A tryptophan on a beta strand, next to a helix bearing a glutamate, marks the site considered here on a bacterial methyltransferase domain-containing protein. The binder is a nanobody of 120 residues, numbered sequentially along the chain rather than by an antibody convention. All structures are models, and every statement about binding is a prediction drawn from the modeled interface, not a measurement.

The target sequence is: MLYDPWLDRWLPLLTQQYSGELVLDIGCGHGDDLRTLARAGFRVMGFDRSAVAVALARRRVPGARIEHTDFRERFAVGVPSLGVVVASLSLHYYPWEETLALVAKIRSALRPGGLLLCRLNSTTDRHFGAGRGDEIEPNLFLIDGHPKRFFDEESVSALFSKGWKTLSIQQLHTRKYLRQKALWEVVLERSAN

The starting nanobody is: QVQLQESGGGLVQAGGSLRLSCAASGSLSGLVAMDWDRQAPGKQRELVATITSDGSIKYADSVKGRFTISRDNAKNTVYLQMNSLKPEDTAVYYCNAKIRRTETLVFNYWGQGTQVTVSS

This is the structural model for those sequences.
Amino acid sequence: MLYDPWLDRWLPLLTQQYSGELVLDIGCGHGDDLRTLARAGFRVMGFDRSAVAVALARRRVPGARIEHTDFRERFAVGVPSLGVVVASLSLHYYPWEETLALVAKIRSALRPGGLLLCRLNSTTDRHFGAGRGDEIEPNLFLIDGHPKRFFDEESVSALFSKGWKTLSIQQLHTRKYLRQKALWEVVLERSAN
Amino acid sequence: QVQLQESGGGLVQAGGSLRLSCAASGSLSGLVAMDWDRQAPGKQRELVATITSDGSIKYADSVKGRFTISRDNAKNTVYLQMNSLKPEDTAVYYCNAKIRRTETLVFNYWGQGTQVTVSS
């Protein structure tokens, strides 16, 4: 399966309580999640570091504001106030301190009551590289020249330890290609400061 | 990390019985509840039965009186006894565990599911 429509489960909540809000998809890829959200009536933005992905996403979601950019650099300049942030398998490229900083920036960009929906690689993912390659730091591996972090309970807890209200944290198994992929699905509301 | 493995599924005639098991490994410290859910083809996953850490039990209306959830704490295993099975009970049955790890964070773990097929 090339696309997992994981947001479909969340569309009732999103359309009922976040209707018309600005949504940012961090690591939007070819725009599948952006298209789901645009079709549901949201104003959508997307960031991706791949020029090819951005070009495809712009064609697939012509009403979306899609930028070819590095997320860390783009957040440093500042983003508009957001109602919803989506980050599906896009927060795992960084050393731990930078991962914490990025999540802090995402939280700051969300309005109070705004929603973060993200998916993270699980350390139990036996088929997609957990524990493979050179370990650069705990749970961060250099796989084919690229850093890839896998998250366990402790790291998910640490990443979201303060300033969030939990709607859902689930460890899921999905069939990506011919093998099971283990991931965390994390849905959080930004609490008031 | 908590891992869940379901077993006991299979093919059974209407009116028959099956007993599903869900073996949990890893730390269950902070356990809130364990559930059985099911998903039939083309339908959304639905809650079938839940047993909380304090022993409270709830069932979906469609299975009340026919299904019984129970827990063996010594084996970290939850069971679903399914009696008087109907063709509409045909589904993949999933075990779920809800674990509180912090004051605000509750983690959900799912098994990979076991197929139950009830023939008429």
């Amino acid at each position: 399966m090339l696309y997992d429509p994981w947001l479909d489960r969340w569309l009732p909540l999103l359309t009922q309580q976040y209707s018309g809000e600005l949504v940012l998809d961090i690591g939007c890829g070819h725009g599948d999640d952006l298209r789901t959200l645009a079709r549901a009536g949201f104003r959508v933005m997307g960031f991706d570091r791949s020029a090819v992905a951005v070009a495809l996403a712009r064609r697939r979601v012509p009403g979306a504001r899609i930028e070819h950019t590095d997320f860390r650099e783009r957040f440093a300049v500042g983003v508009p106030s957001l109602g919803v942030v989506v980050a599906s398998l896009s927060l795992h490229y960084y050393p731990w301190e930078e991962t914490l900083a990025l999540v802090a920036k995402i939280r700051s960009a969300l309005r109070p009551g705004g929603l973060l929906l993200c998916r993270l690689n699980s350390t139990t993912d036996r088929h997609f590289g957990a524990g493979r390659g050179d370990e650069i730091e705990p749970n961060l591996f250099l796989i084919d020249g690229h850093p890839k972090r896998f998250f366990d309970e402790e790291s998910v807890s640490a990443l979201f330890s303060k300033g969030w209200k939990t709607l859902s944290i689930q460890q899921l198994h999905t069939r990506k290609y011919l093998r099971q992929k283990a991931l965390w699905e994390v849905v959080l509301e930004r609490s008031a400061n | 990390q908590v891992q869940l493995q379901e077993s006991g599924g299979g093919l059974v005639q209407a009116g028959g019985s099956l007993r599903l098991s869900c073996a949990a490994s890893g730390s269950l410290s902070g356990l809130v509840a364990m559930d059985w859910d099911r998903q039939a083809p083309g339908k959304q996953r639905e809650l079938v039965a839940t047993i909380t850490s304090d022993g409270s039990i709830k069932y979906a209306d469609s299975v009340k009186g026919r299904f019984t959830i129970s827990r063996d704490n010594a084996k970290n295993t939850v069971y679903l006894q399914m009696n008087s099975l109907k063709p509409e009970d045909t589904a993949v049955y999933y075990c779920n565990a809800k674990i509180r790890r912090t004051e605000t964070l509750v983690f959900n773990y799912w098994g990979q599911g076991t197929q139950v097929t009830v023939s008429s």

At the outset, the nanobody engages the target mainly through its CDR3 loop. Binder Phe107 lies between the target's helix (Glu153, Val156) and strands (Ile169, Trp184), with Leu105 and Tyr109 nearby. Binder Arg101 forms a salt bridge with target Glu153, and the backbone of binder Asn108 pairs with that of target Ile169 and Gln171. This design is the current lead until a variant surpasses it.

The first variant, Thr102Ala in CDR3, is predicted to strengthen binding. The threonine only grazes target Ser157, and the alanine has no lasting contact, so the differences lie elsewhere. Binder Leu105 now reaches target Ser161 and Thr166, and binder Gln3 meets target Thr124, while binder Thr104 loses a backbone hydrogen bond to Thr166. Removing a beta-branched side chain may let the loop settle differently. The variant becomes the current lead.

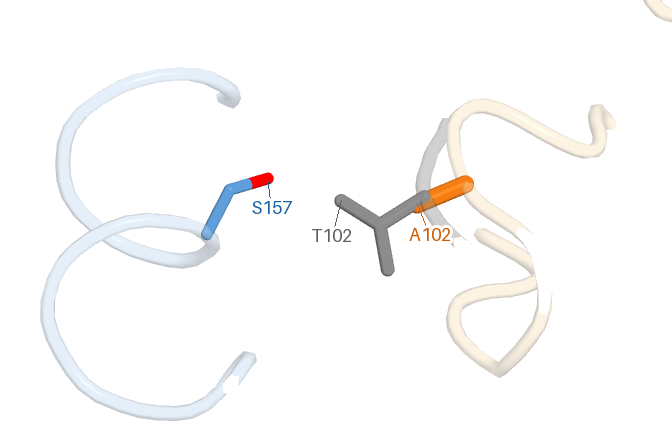
Thr102Ala near target Ser157, with the old side chain in gray, the new one in orange and target residues in blue. In every panel, a dashed line is a polar contact in that particular model; the text follows the consensus of the predictions, so the two can differ.

Phe107Met is predicted to weaken binding greatly. The phenylalanine rests against target Glu153, Val156, Ile169 and Trp184; methionine keeps most of these but loses Val156. Neighboring contacts also lapse, between binder Leu105 and target Ser161 and between the Tyr109 side chain and the surface of target Glu153. Methionine is hydrophobic, but a thin, flexible chain probably cannot fill this space as a flat ring does.

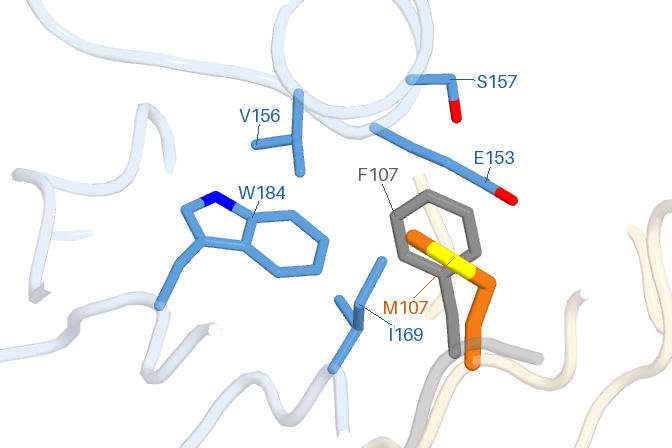
Phe107Met among target Glu153, Val156, Ser157, Ile169 and Trp184.

With Tyr109Asn, the predicted effect is negative. The tyrosine donates a hydrogen bond to target Glu153 and lays its ring against Gln171 and Trp184, whereas asparagine merely brushes Glu153. The nanobody shifts, and binder Thr104 and Leu105 find new contacts around target Phe160, Trp164 and Thr166 while others are lost. Asparagine can form hydrogen bonds but seems too short to replace the tyrosine.

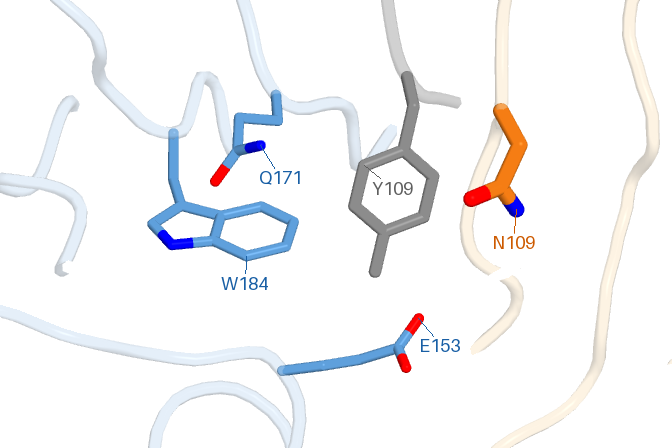
Tyr109Asn beside target Glu153, Gln171 and Trp184.

A variant combining Leu105Trp, Val106Leu and Phe107Ser comes out far behind in the prediction. The model cannot place it reliably on the target, so there are no new contacts to read. Losing the ring at 107 is a plausible cause, as is crowding where Leu105 fitted between target Ser157 and Ile169, but the changes cannot be separated.

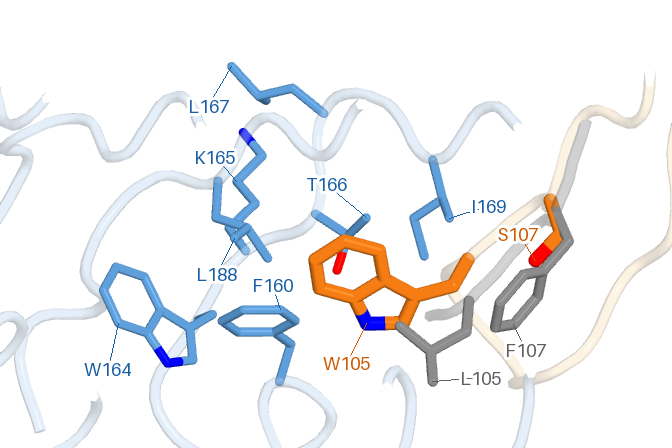
Leu105Trp and Phe107Ser laid onto the earlier design's pose, near target residues including Phe160, Thr166 and Ile169.

Phe107Trp is predicted to be tolerated, leaving binding about the same. The indole touches the same target residues as the phenyl ring, including Val156. Binder Val2 gains a backbone hydrogen bond to target Gln171, while Arg101 and Leu105 lose some contact with the helix and the residue just beyond it. The site appears to accept a larger aromatic group without rewarding it, and the current lead keeps Phe107.

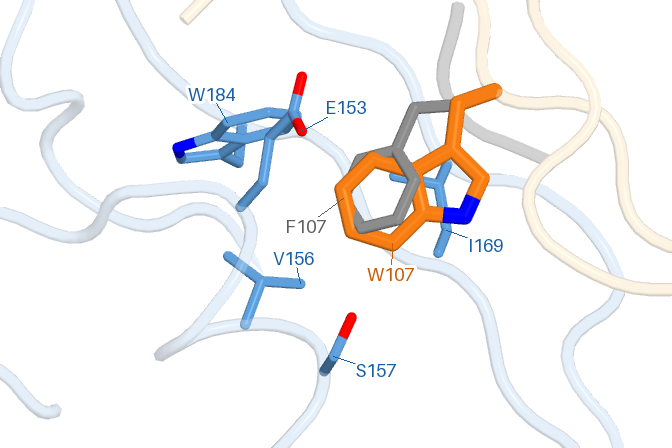
Phe107Trp with target Glu153, Val156, Ser157, Ile169 and Trp184.

Leu105Met is predicted to boost binding. Leucine at this CDR3 position touches target Ser157, Ser161, Thr166 and Ile169. Methionine keeps Ser157 and Ile169 and trades the other small polar residues for Phe160, although binder Tyr109 sits less closely against target Glu153. A longer, unbranched chain probably reaches the aromatic ring more easily, and methionine's sulfur often interacts well with such rings. Met105 joins Ala102 in the current lead.

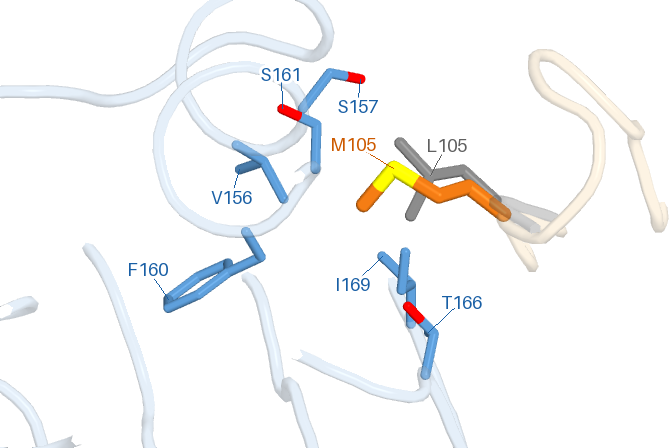
Leu105Met among target Val156, Ser157, Phe160, Ser161, Thr166 and Ile169.

Phe107Pro is predicted to be severely damaging. No dependable bound arrangement emerges. Proline removes the aromatic group that spans target Val156, Ile169 and Trp184, and it also restricts the backbone right beside the segment that pairs with the target strand. Either effect could contribute.

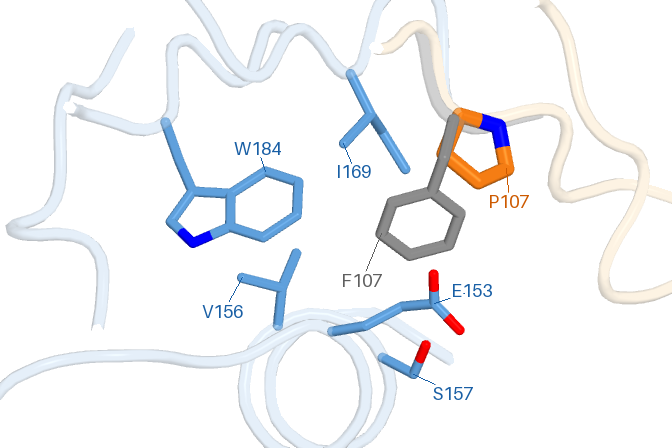
Phe107Pro laid onto the earlier design's pose, with target Glu153, Val156, Ser157, Ile169 and Trp184.

The prediction for Arg101Pro is diminished binding. Arginine lies along target Glu153 and pairs with its negative charge, while proline makes only a glancing contact. Binder Trp110 also loses its backbone pairing with target Gln171, and the contacts of the nanobody's N-terminus rearrange. The missing salt bridge is the obvious explanation, though a stiffer loop may share the responsibility.

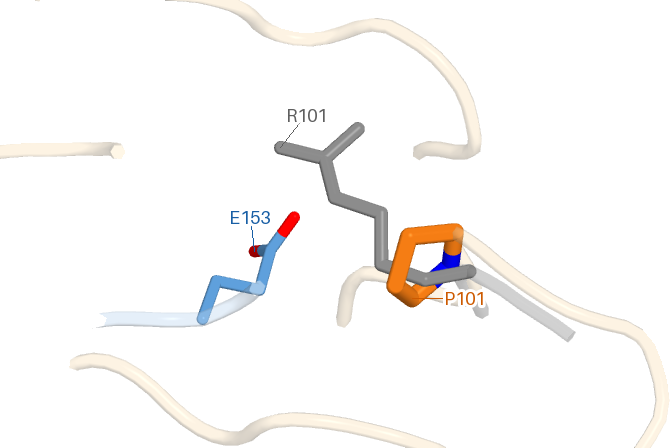
Arg101Pro beside target Glu153.

Thr104Arg makes no appreciable difference to predicted binding. In the current lead this CDR3 threonine only skims target Thr166, and arginine finds no stable partner. A positive charge apparently adds little without an acidic group to meet it, and the change is not kept.

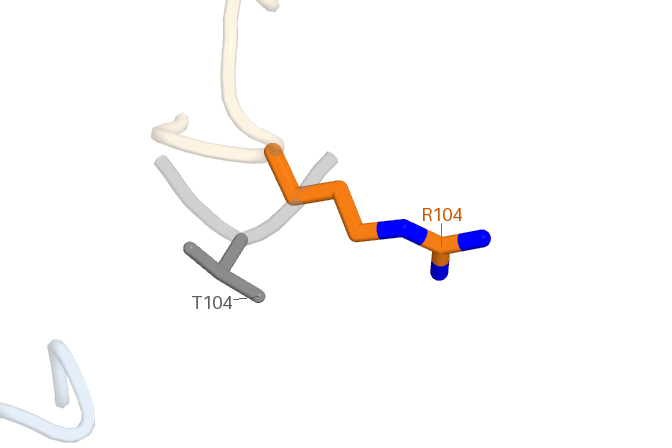
Thr104Arg, with no target residue close enough to be drawn.

Ile57Thr, in CDR2, is likewise neutral in the prediction. Neither side chain maintains contact with the target, so exchanging a hydrophobic group for a polar one here leaves the interface as it was. Ile57 stays.

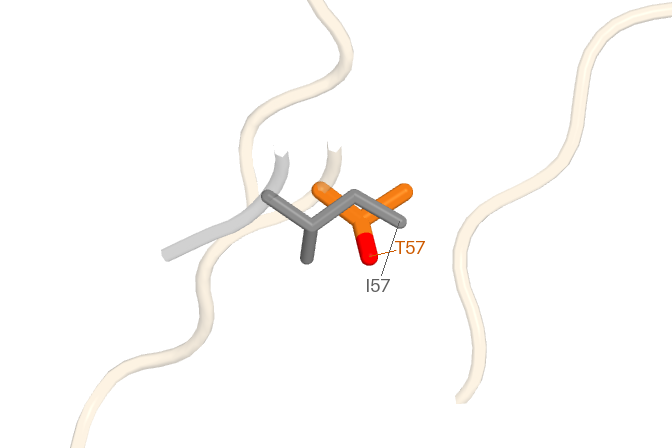
Ile57Thr, with no target residue near enough to appear.

Together, Arg101Ile, Phe107Thr and Asn108Asp have a strongly negative predicted effect. The model finds no convincing way to dock this variant. It lacks both the charge partner for target Glu153 and the central aromatic ring, and it adds a negative charge to a loop that binds near a glutamate. Each is a possible cause, and none is isolated.

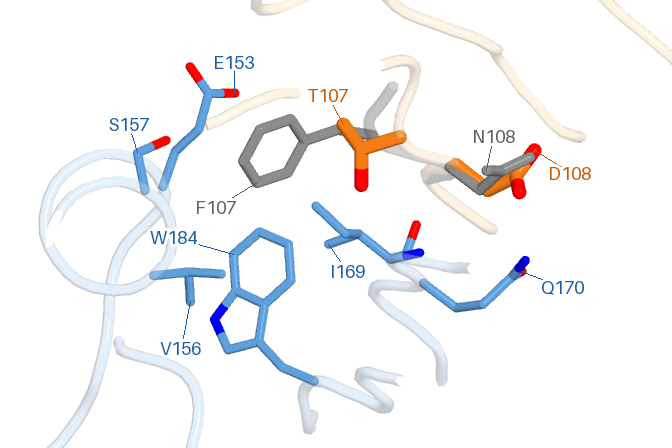
Phe107Thr and Asn108Asp laid onto the earlier design's pose, near target residues including Glu153, Ile169, Gln170 and Trp184.

Tyr109Arg is predicted to weaken binding sharply. Although arginine might seem a natural partner for target Glu153, the variant has no reliable bound position. Tyrosine offers a hydrogen bond to that glutamate along with a rigid ring against Gln171 and Trp184. Length and charge seem to be poor substitutes, perhaps also because binder Arg101 already pairs with Glu153.

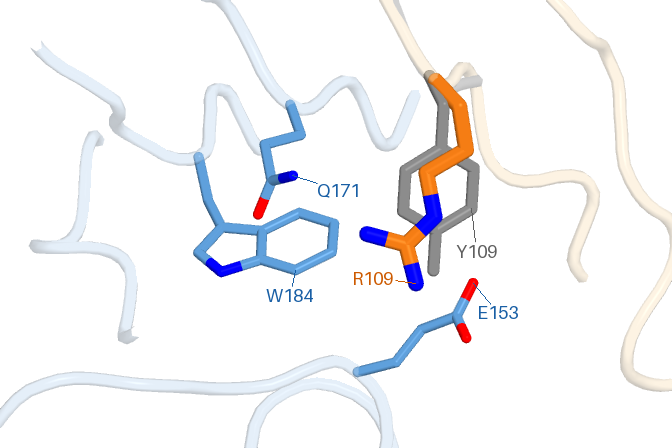
Tyr109Arg with target Glu153, Gln171 and Trp184.

The next variant joins Val32Thr in CDR1 with Ile99Leu and Ala102Thr in CDR3, and it is predicted to be advantageous. None of these positions holds a steady contact with the target, before or after. Binder Gln1 gains contact with target Thr124 and gives up a hydrogen bond to the backbone of Glu153, which does little to explain the result. An indirect effect on loop shape is possible. All three changes pass into the current lead, restoring the original Thr102, so alanine there is not needed in this setting.

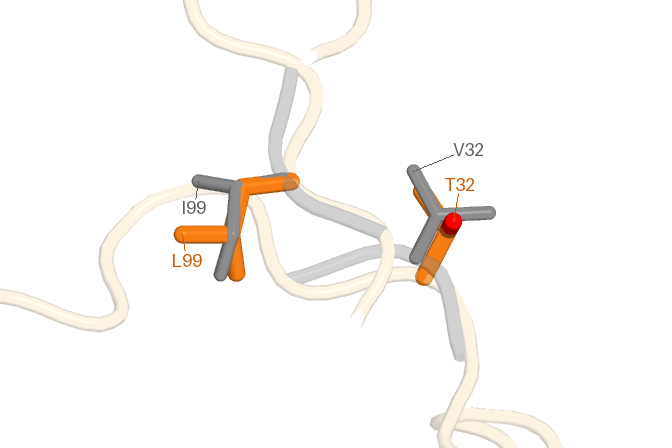
Val32Thr and Ile99Leu, with no target residue close enough to be drawn.

Thr102Ser, Met105Leu and Asn108Ile together come out behind in the prediction. Position 102 stays clear of the target. Methionine at 105 rests on target Ser157, Phe160, Thr166 and Ile169, whereas leucine loses Phe160 and touches the rest only lightly. Isoleucine at 108 retains the backbone pairing but lacks asparagine's additional hydrogen bond to the Ile169 backbone. The looser fit at 105 agrees with the earlier comparison of leucine and methionine, though this variant alone cannot assign the loss.

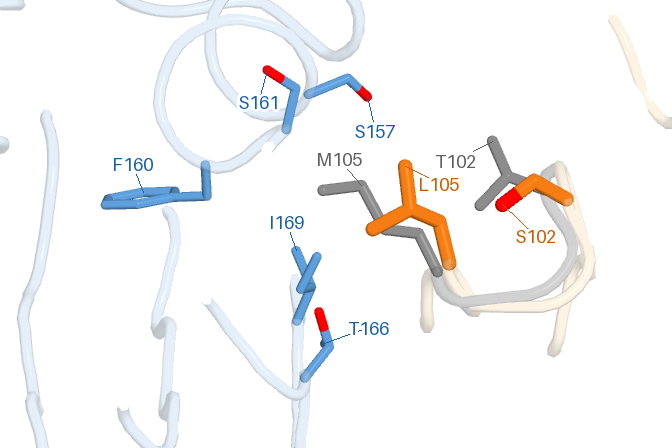
Met105Leu and Thr102Ser, with target Ser157, Phe160, Ser161, Thr166 and Ile169.

Tyr109Ser is predicted to diminish binding. Serine keeps a hydroxyl group but loses the hydrogen bond to target Glu153 and the contact with Trp184, leaving a faint touch on Gln171. Binder Gln1 gains contacts with target Asp152 and Glu153, while Thr104 and Met105 lose their hold on target Thr166. The hydroxyl seems useful only when a ring carries it far enough.

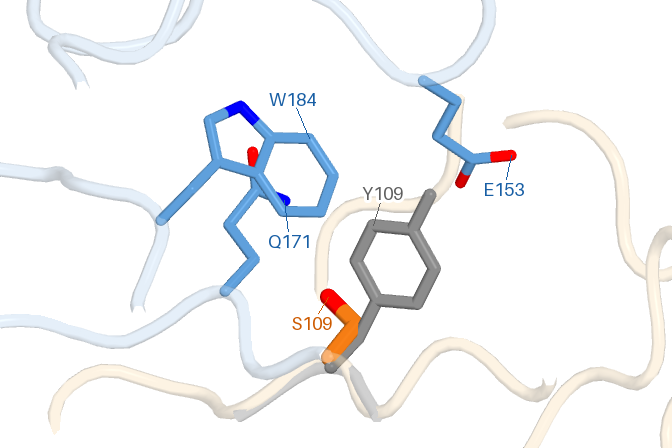
Tyr109Ser near target Glu153, Gln171 and Trp184.

For Phe107Tyr, Asn108Arg and Tyr109His in combination, the predicted effect is negative. Much of the interface survives: Tyr107 keeps the phenylalanine's partners, and His109 forms hydrogen bonds to target Glu153 and Gln171 while still touching Trp184. Arg108 preserves the backbone pairing but loses the extra bond to Ile169 and the contact with Gln170, and binder Met105 slips from target Phe160 toward Ser161. These losses may matter, as may a new hydroxyl in the largely nonpolar space at 107, but no single change can be blamed.

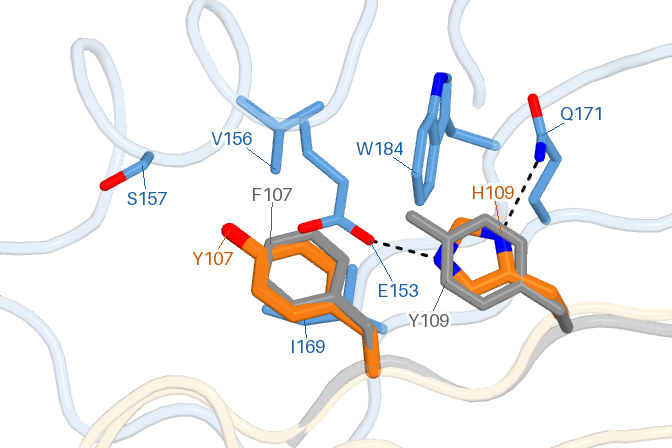
Phe107Tyr and Tyr109His among target Glu153, Val156, Ser157, Ile169, Gln171 and Trp184.

A variant carrying Thr104Glu, Phe107Asn and Tyr109Val is predicted to be highly damaging. Its placement on the target is too uncertain to interpret. Both rings that lie against target Trp184 are gone, which fits the earlier results at 107 and 109, while the contribution of the glutamate is unknown.

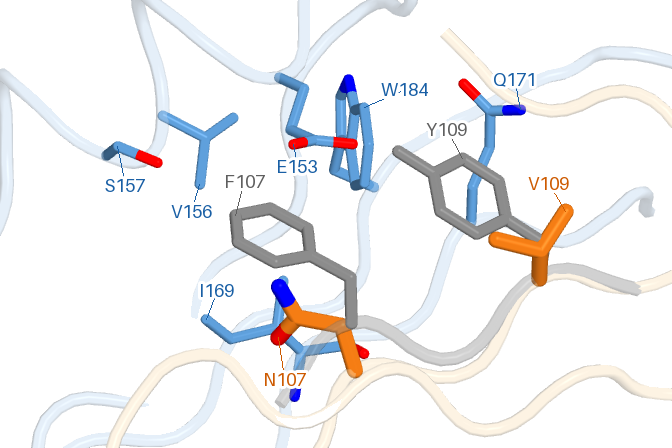
Phe107Asn and Tyr109Val laid onto the earlier design's pose, near target residues including Glu153, Val156, Ile169 and Trp184.

Asn108Ile by itself leaves predicted binding essentially unchanged. The side-chain hydrogen bond to the backbone of target Ile169 disappears, but the main-chain pairing with Ile169 and Gln171 remains, as does contact with Gln170. This position therefore appears to work chiefly through its backbone. The result also suggests that the earlier loss with Thr102Ser, Met105Leu and Asn108Ile owes more to the other two changes. The current lead retains Asn108.

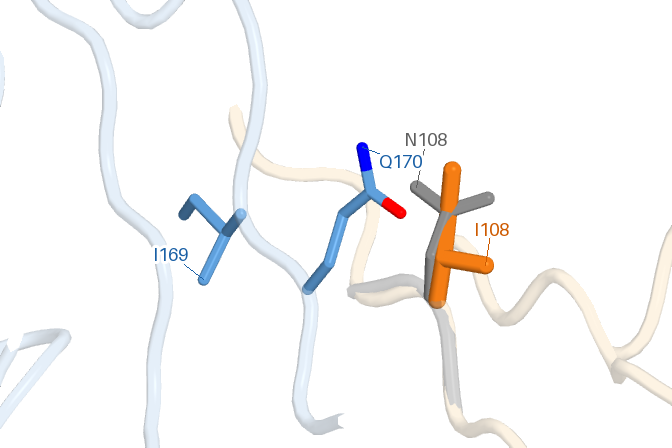
Asn108Ile beside target Ile169 and Gln170.

The best design overall is the one that emerges from Val32Thr, Ile99Leu and Ala102Thr. It differs from the start by Val32Thr, Ile99Leu and Leu105Met, has a confidently modeled interface, and is predicted to bind far more strongly.

Its sequence is: QVQLQESGGGLVQAGGSLRLSCAASGSLSGLTAMDWDRQAPGKQRELVATITSDGSIKYADSVKGRFTISRDNAKNTVYLQMNSLKPEDTAVYYCNAKLRRTETMVFNYWGQGTQVTVSS

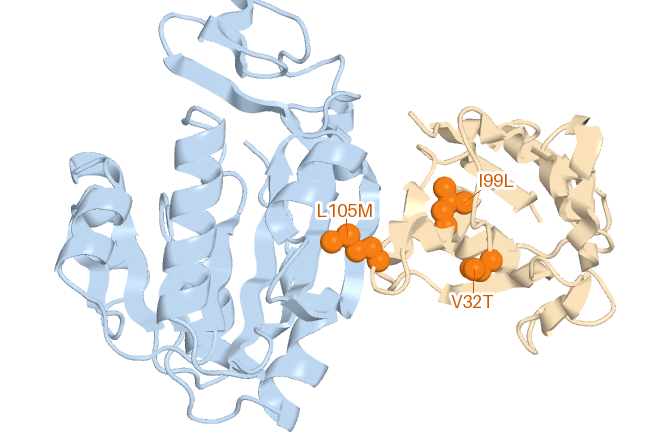
The final complex, with the target in pale blue, the binder in pale orange and side chains that differ from the start as orange spheres.

For this target, the predictions favor a CDR3 that pairs with the strand at Ile169 and Gln171 while covering the surface between that strand and the helix. Binder position 107 calls for an aromatic ring, phenylalanine or tryptophan, against target Val156, Ile169 and Trp184. Position 109 does best with tyrosine, which reaches Glu153 while lying against Gln171 and Trp184. Methionine is preferred to leucine at 105, where it reaches target Phe160, and arginine to proline at 101, opposite Glu153. Position 108 accepts asparagine or isoleucine with its backbone pairing intact, and framework Trp110 continues the contact along the strand. The changes tried at 57 and 104 alone make little difference, although other residues without direct contacts can still influence the prediction. The models disfavor nonaromatic residues at 107, short polar side chains or arginine at 109, and proline at 101 or 107.